# Fitting a nanobody to a CGNR zinc finger protein

A surface that mixes charged, polar and hydrophobic groups poses a difficult chemical problem: a binder must cover the greasy parts while giving partners to the polar groups it takes away from water. Here that surface spans helices, loops and a strand of a zinc finger CGNR domain-containing protein from Actinomycetes, and the binder is a nanobody.

Target sequence: MTFEFIADRPVLDFLPTLAERGHADVEQLTAPRDVADWAVQAGIVERPPAVDDAGLSHAKGLREAMFRLVQALINDTEPIRADRELVNAAAAEPLPALRLEADGVHRDGDLAAVLAVLARDCLELHASDDRLALRWCADEHCTRAFVDRSRGARRRWCGMRGCGDRAKAAAYRQRRRTPAP

Starting nanobody: DVQLVESGGGLVHPGGSLRLSCAASGRTKSSLILGWFRQAPGKDREFVAAIYWIDGAAYYADSVQGRFTISRDNDKNSVYLQMNSLKPEDTAVYYCAAGPFKQPYLTPESAKYWGRGTQVTVSS

Modelled complex:
């Protein structure tokens, strides 16, 4: 499995590490190493943090809590108390240490620091005008959320390869079947 | 396509305890919200408690907070409602329900699957 980094915000690339929720339910974080690799690939830290089985379970639990916060935000409803408390606690942890080196900025941190970046990004989304452009992908089985930055706020799909292909193919077939006036 | 079967109802004295079970069968998706509603005679069906199957996060109606605990057993595809400190006001038919996680809450409108109900009677 390959992680995809297509969103403007890191939390929105972390949430779909469980993909096609309610359909295929594709879990991409199956071992502690997957969380560490995700964190490096996301550019949150330079070196993979140590992650054990409890850390994996915690990262997945936080992912689901943040997913439900995003659901509540899009649906304009209140989040459950347990999710708010979990995300607030994660966001309160120290962030990765930044150092400017000769070759650029370096980021060092443990799993808690990685999760703090994600939890803070989730909370900053709630405080940002981005919340007003936050949308679910229109593809039937996709459960990615994205911030629609398009002109006219007309974007319907998250940008993943294959999202929108079914609707575009159906629209093409429908136009071919419509009688000419 | 999920079927829900409740059990564990009965008669109990005020202050007593009961444990309800809801066995899920058919296609059970990890992204379901499962929970309990109840309906007393002459009243509307009301929310009691729910649990997100994927991670076990739970939430409760204010009237049962601190007295009831919802839990899951992944191996048995089952949800349990532990009811402690029962009051006469808890007397109702208790329904197990499930709905897709795309809705942030389990509501009577969002629930797609319902059990037939189990009677709980708290008699002084």
């Amino acid at each position: 499995m390959t992680f995809e980094f297509i969103a403007d915000r890191p939390v929105l690339d972390f949430l779909p590490t469980l993909a096609e929720r309610g359909h295929a339910d594709v879990e991409q974080l199956t071992a502690p190493r997957d969380v560490a690799d995700w964190a490096v690939q996301a550019g949150i830290v330079e070196r993979p943090p140590a992650v054990d089985d409890a850390g994996l379970s915690h990262a997945k639990g936080l992912r689901e809590a943040m997913f439900r916060l995003v659901q509540a935000l899009i649906n304009d409803t209140e989040p459950i108390r347990a999710d708010r408390e979990l995300v607030n606690a994660a966001a309160a942890e120290p962030l990765p240490a930044l150092r400017l080196e000769a070759d650029g900025v370096h980021r060092d941190g443990d799993l808690a620091a990685v999760l703090a970046v994600l939890a803070r990004d989730c909370l900053e989304l709630h405080a940002s005008d981005d919340r007003l452009a936050l949308r679910w992908c229109a593809d039937e089985h996709c459960t990615r959320a994205f911030v629609d930055r398009s002109r006219g706020a007309r974007r319907r799909w998250c940008g993943m390869r294959g999202c929108g292909d079914r609707a575009k193919a159906a629209a093409y077939r429908q136009r071919r079947r419509t009688p000419a006036p | 396509d999920v079927q829900l079967v409740e059990s564990g109802g009965g008669l109990v004295h005020p202050g007593g305890s009961l444990r309800l079970s809801c066995a899920a069968s058919g296609r059970t998706k990890s992204s379901l919200i499962l929970g309990w509603f109840r309906q007393a005679p002459g009243k509307d069906r009301e929310f009691v408690a729910a649990i997100y199957w994927i991670d076990g996060a739970a939430y409760y109606a204010d009237s049962v907070q601190g007295r009831f605990t919802i839990s899951r057993d992944n191996d048995k595809n089952s949800v349990y409602l532990q009811m402690n400190s029962l009051k006469p006001e808890d007397t109702a038919v208790y329904y197990c329900a499930a709905g897709p996680f795309k809705q942030p809450y389990l509501t009577p409108e969002s629930a797609k699957y319902w059990g037939r109900g189990t009677q709980v009677t708290v008699s002084s």

Residues are numbered sequentially along each chain, without an antibody numbering scheme. Every structure, and every verdict on whether a swap strengthens, weakens or maintains binding, comes from computation rather than measurement. All swaps are in the nanobody, and each design is made from and compared with the running best, initially the starting sequence.

## Design 1: K29->R

K29->R is predicted to be harmless, with no clear gain. In CDR1, the lysine only grazes target G22 and D25, whereas arginine donates a hydrogen bond to the G22 backbone. An exposed hydrogen bond may offer little over one to water. The running best keeps K29.

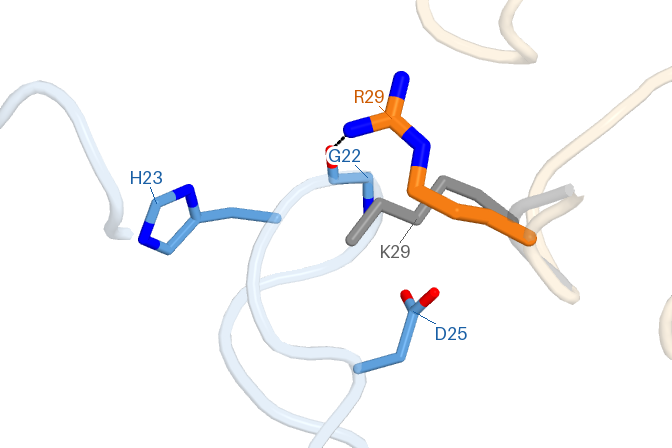
K29->R beside target G22, H23 and D25, with the old side chain gray, the new one orange and target residues blue. Dashes in these pictures mark polar contacts in a single prediction; the text follows the consensus of the predictions, so the two can differ.

## Design 2: D55->N

D55->N gives a far poorer predicted binder. The CDR2 aspartate lies against target E64 and forms a salt bridge with target R68. Asparagine has nearly the same shape but no charge, and the variant cannot be placed reliably on the target. The charge pair probably helps anchor the loop.

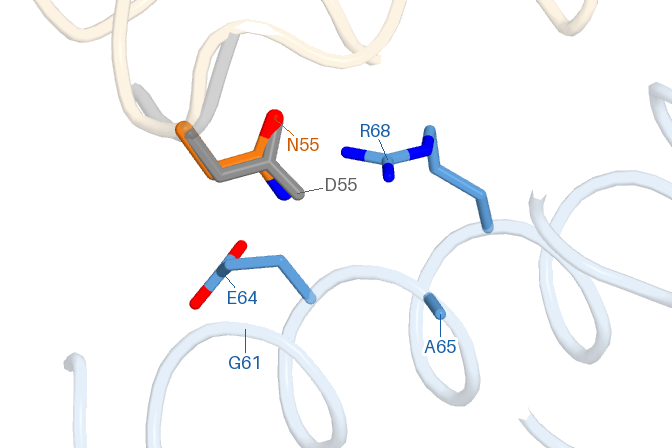
D55->N, laid onto the earlier design's pose, near target E64 and R68.

## Design 3: Y105->N

The predicted effect of Y105->N is strongly negative. This CDR3 tyrosine covers target E78 and I80 and hydrogen-bonds to the E78 backbone. With asparagine, the binding mode becomes uncertain. A short polar amide is plausibly a poor replacement for the ring's hydrophobic bulk.

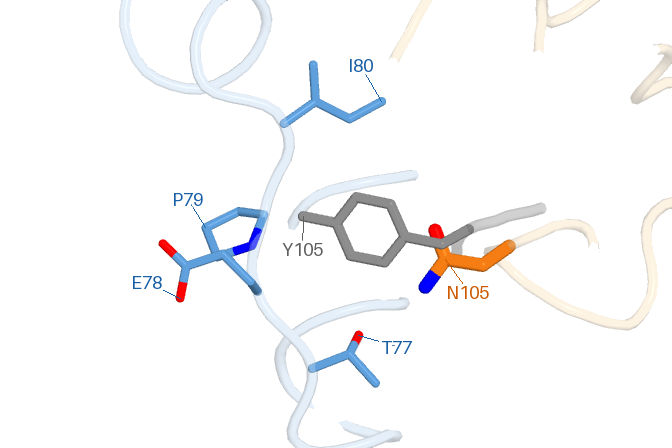
Y105->N beside target T77, E78, P79 and I80.

## Design 4: S30->K + A57->F + Y105->R

S30->K + A57->F + Y105->R comes out far behind in the prediction. The swaps remove a serine that hydrogen-bonds to target D25, put a large ring where alanine skims target R68, I80 and D83, and replace the tyrosine over target I80 with a cation. No dependable complex emerges, and the loss cannot be assigned to one swap.

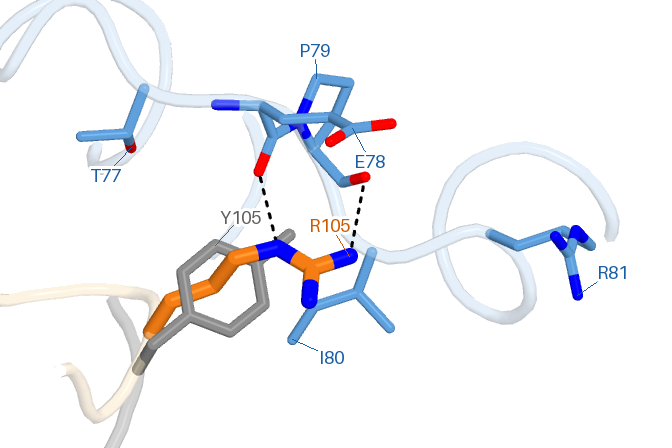
Y105->R beside target E78, I80 and R81.

## Design 5: A58->W

A58->W is predicted to be harmful. The CDR2 alanine has only glancing contact with target I80 and A82, and tryptophan, for all its size, merely brushes I80. Nanobody D55 also loses its contact with target E64. The indole may disturb the loop without finding a surface to cover.

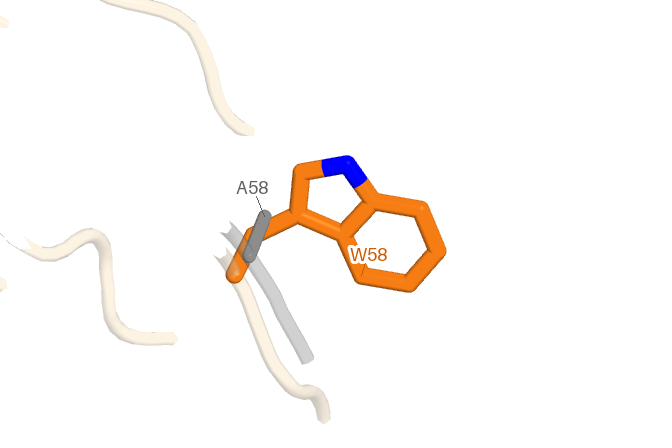
A58->W, with no target residue close enough to be drawn.

## Design 6: D55->Y

With D55->Y, the nanobody is a much poorer predicted binder. Tyrosine cannot form the salt bridge to target R68, and the model finds no convincing arrangement of the two proteins. As with asparagine, the missing charge is a likely cause.

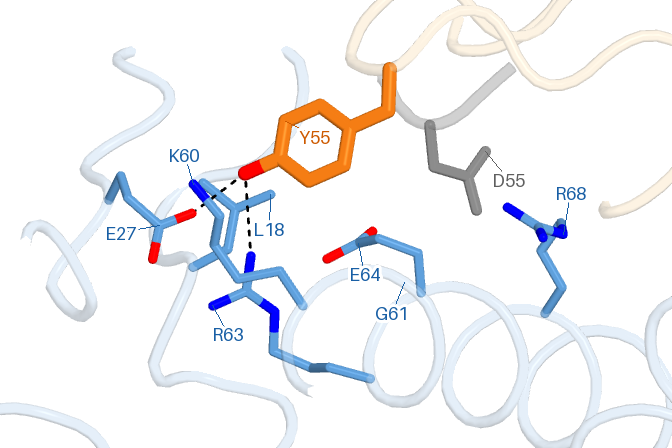
D55->Y among target residues including R63, E64 and R68.

## Design 7: Y52->E + Y59->M + Y105->L

The predicted effect of Y52->E + Y59->M + Y105->L is sharply negative. All of these tyrosines touch target I80, while Y52 also rests against target R68 and Y105 against target E78. Without them, the position of the nanobody is unresolved. Stripping so much aromatic cover may be too costly, but the result does not judge each swap separately.

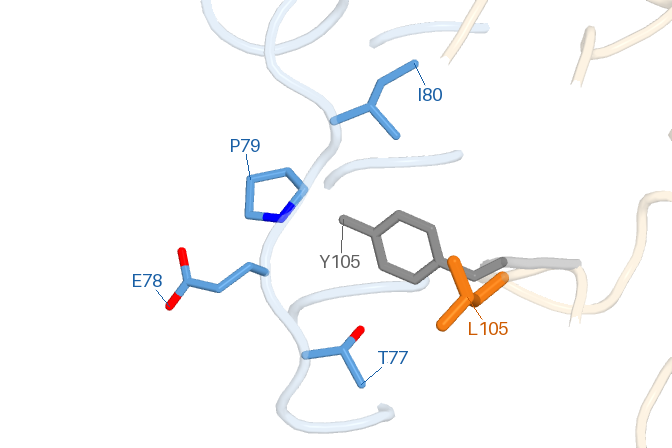
Y105->L, laid onto the earlier design's pose, near target E78 and I80.

## Design 8: Y52->D

Y52->D is predicted to be very harmful. An acid near target R68 might seem complementary, but the CDR2 tyrosine provides a broad face against both R68 and I80. Aspartate is short and costly to remove from water, which may explain why no credible complex is found.

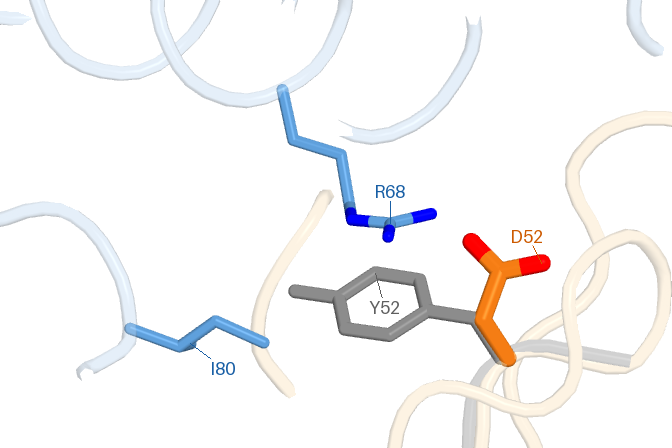
Y52->D, laid onto the earlier design's pose, near target R68 and I80.

## Design 9: A57->D

A57->D falls far behind in the prediction. The alanine sits at the edge of contact with target R68, I80 and D83, and the aspartate variant has no well-defined binding mode. Any attraction to R68 is presumably outweighed by placing a carboxylate near hydrophobic I80 and acidic D83.

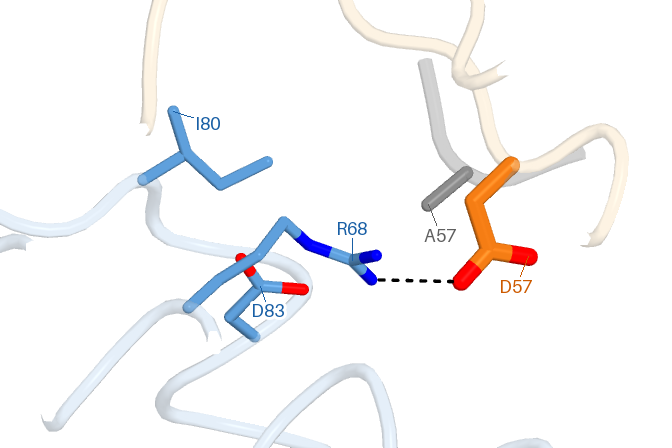
A57->D beside target R68, I80 and D83.

## Design 10: S31->M

S31->M yields a much poorer predicted binder. The CDR1 serine hydrogen-bonds to target D25 and to the backbone of target G22. Methionine is longer and has no hydroxyl, and the variant cannot be positioned with confidence. This polar niche seems to need a compact hydrogen-bonding side chain.

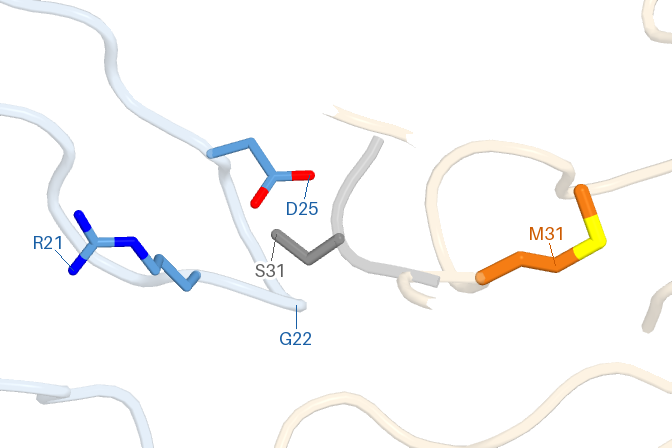
S31->M, laid onto the earlier design's pose, near target R21, G22 and D25.

## Design 11: S30->R + D55->R + Y105->H

The combination S30->R + D55->R + Y105->H is predicted to be severely harmful. It replaces the serine bonded to target D25, reverses the charge facing target R68, and shrinks the ring over target E78 and I80. No reliable interface remains to inspect. Repulsion from R68 would fit the other results at position 55, though it is not isolated here.

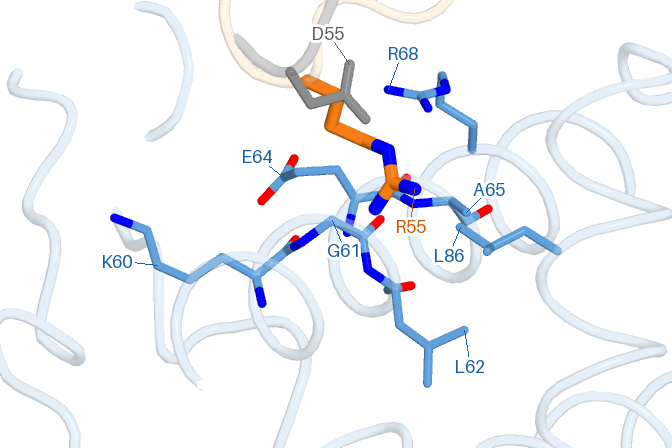
D55->R, laid onto the earlier design's pose, near target E64, A65 and R68.

## Design 12: S30->K + D55->R + Q103->S

For S30->K + D55->R + Q103->S, the predicted effect is heavily negative. Nanobody Q103 only brushes target Q71, but S30 and D55 have polar partners in target D25 and R68. The placement is again uncertain. Charge reversal is a reasonable suspect, although the other swaps may contribute.

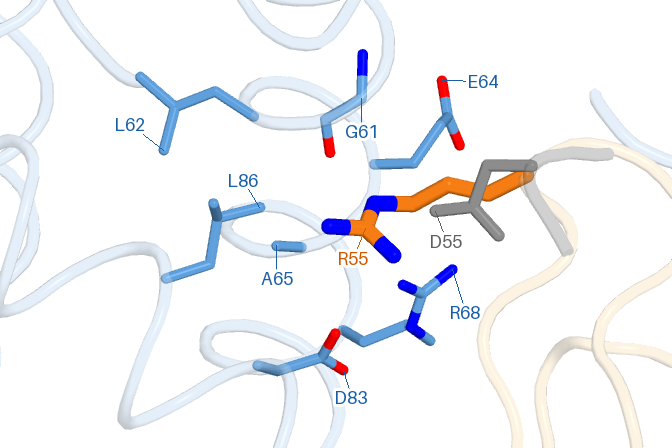
D55->R, laid onto the earlier design's pose, near target E64, R68 and D83.

## Design 13: A57->V

A57->V is a better predicted binder and becomes the running best. Like alanine, valine lightly touches target R68, I80 and D83, and it also reaches A82. Elsewhere, nanobody P104 gains contact with target Q71 and A72, while D55 loses contact with target E64. A little more hydrophobic volume, without aspartate's charge, may seat the nanobody more favorably.

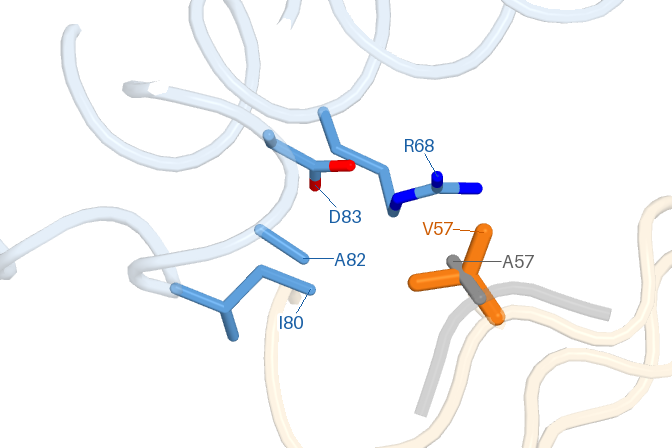
A57->V beside target R68, I80, A82 and D83.

## Design 14: S31->T + Y105->L + L106->Y

S31->T + Y105->L + L106->Y comes out ahead in the prediction, and all three swaps are carried forward. In the preceding running best, S31 hydrogen-bonds only to the backbone of target G22. Threonine keeps that bond, adds one to target D25, and nestles against target L18, R21 and D25. Unlike methionine, it adds carbon while retaining a hydroxyl.

In CDR3, Y105 had covered target E78 and I80 and bonded to their backbones, but leucine makes no lasting target contact. Position 106, previously disengaged, now lays its tyrosine against target T77. The ring at 105 is therefore dispensable in this setting.

Other contacts shift too. Nanobody Y52 gains a hydrogen bond to target Q71, V57 settles against target I80, and the K102 backbone bonds to target N75. Nanobody I54 and P104 lose touch with target L18 and A72, respectively. The credit belongs to the combination.

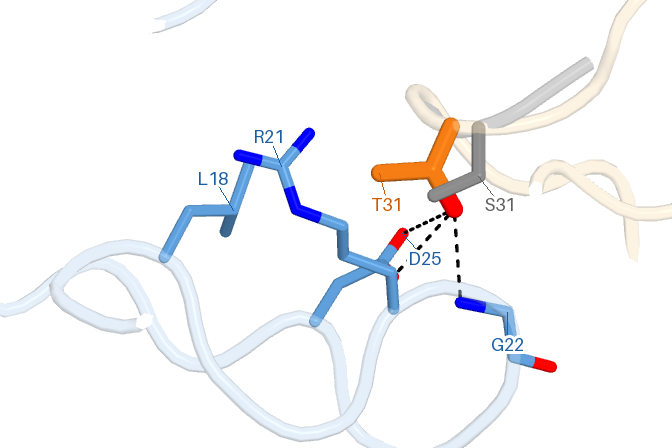
S31->T beside target L18, R21, G22 and D25.

## Design 15: K102->Y

The predicted effect of K102->Y is negative. In the running best, this CDR3 lysine lies along target W136 and T143 and hydrogen-bonds to the backbones of target C137 and C142. Tyrosine retains the W136 contact and the main-chain bonds to target N75 and W136, but loses the rest. A flexible chain ending in an ammonium group appears better suited to reaching those backbone carbonyls, so K102 stays.

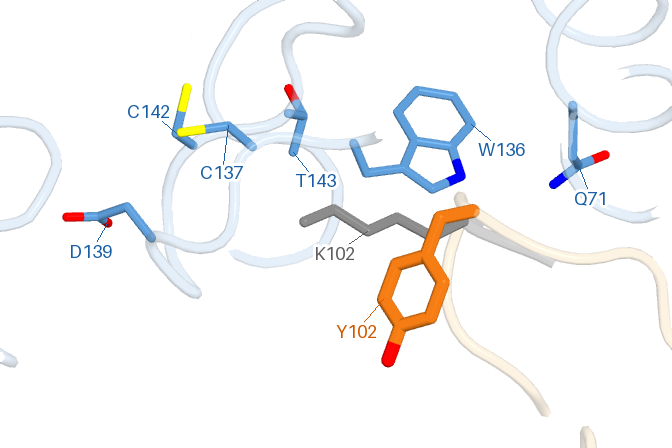
K102->Y beside target W136, C137, C142 and T143.

## Design 16: F101->P

F101->P is predicted to be helpful and joins the running best. The CDR3 phenylalanine touches target R21, G22, F67 and T143. Proline keeps R21 and F67, along with the backbone hydrogen bond to target Q71, but gives up G22 and T143. The contacts alone do not explain the gain; proline may hold the loop in a shape suited to binding.

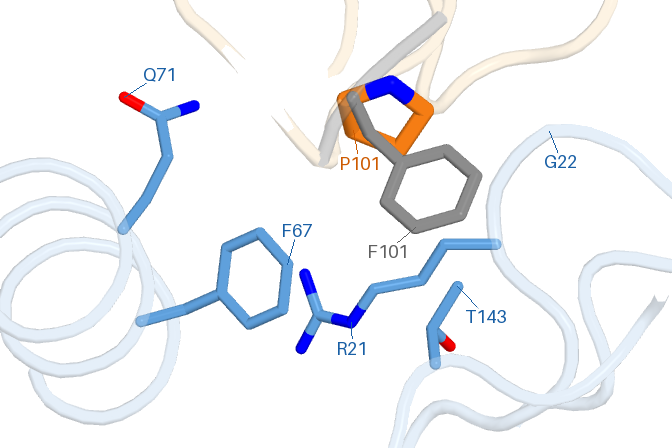
F101->P beside target R21, G22, F67, Q71 and T143.

## Design 17: K29->F

K29->F comes out about level in the prediction. By now the lysine lies against target G22, H23 and D25 and hydrogen-bonds to the H23 backbone. Phenylalanine makes no persistent contact, and nanobody S30 loses its backbone bond to target D25. Together with the arginine result, this suggests that position 29 contributes little. The running best is unchanged.

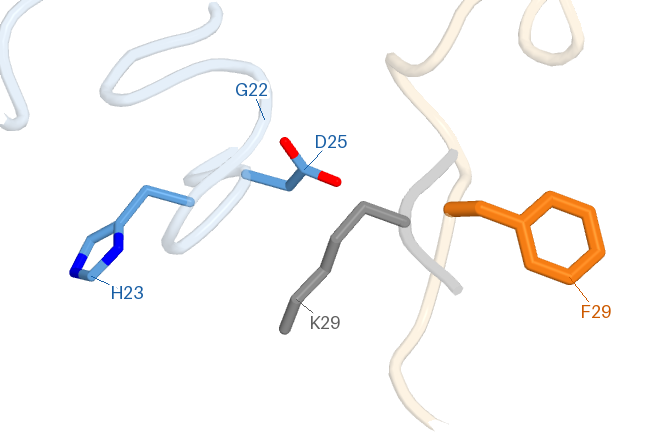
K29->F near target G22, H23 and D25.

## The resulting nanobody

The overall best is design 16, carrying S31->T + A57->V + F101->P + Y105->L + L106->Y. It is a far better predicted binder than the starting nanobody, and its interface is modelled with confidence.

Final sequence: DVQLVESGGGLVHPGGSLRLSCAASGRTKSTLILGWFRQAPGKDREFVAAIYWIDGVAYYADSVQGRFTISRDNDKNSVYLQMNSLKPEDTAVYYCAAGPPKQPLYTPESAKYWGRGTQVTVSS

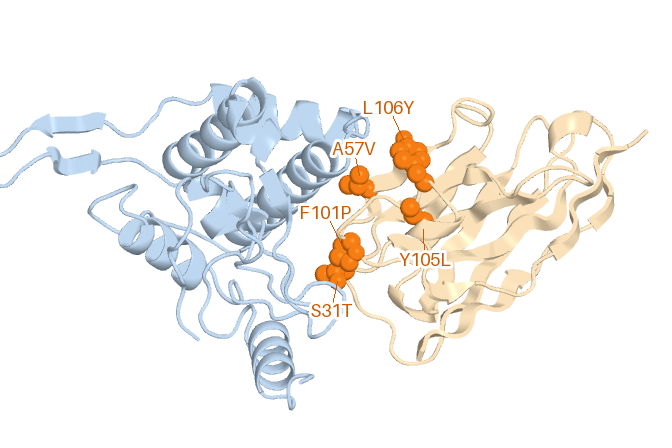
The whole final complex, with the target pale blue, the nanobody pale orange and the side chains that differ from the start as orange spheres.

## What this target wants from a binder

In CDR1, the predictions favor small hydroxyl side chains, S30 and T31, facing the target loop around G22 and D25. Position 29 is permissive.

In CDR2, they favor an acid at 55 to pair with target R68, a tyrosine at 52 spanning target R68 and I80, and a modest hydrophobic residue such as valine at 57. Nanobody Y59 adds cover over I80.

In CDR3, they favor proline at 101 against target R21 and F67, and lysine at 102 reaching past target W136 to the C137 and C142 backbones. Backbone bonds to target Q71, N75 and W136 support this loop, while nanobody P104 and Y106 cover target T77. Leucine at 105 is supported only in combination with T31 and Y106.

The swaps to avoid, according to the predictions, are loss of the negative charge at 55, aspartate at 52 or 57, methionine at 31, tryptophan at 58, tyrosine at 102 and, at least in the starting design, asparagine at 105.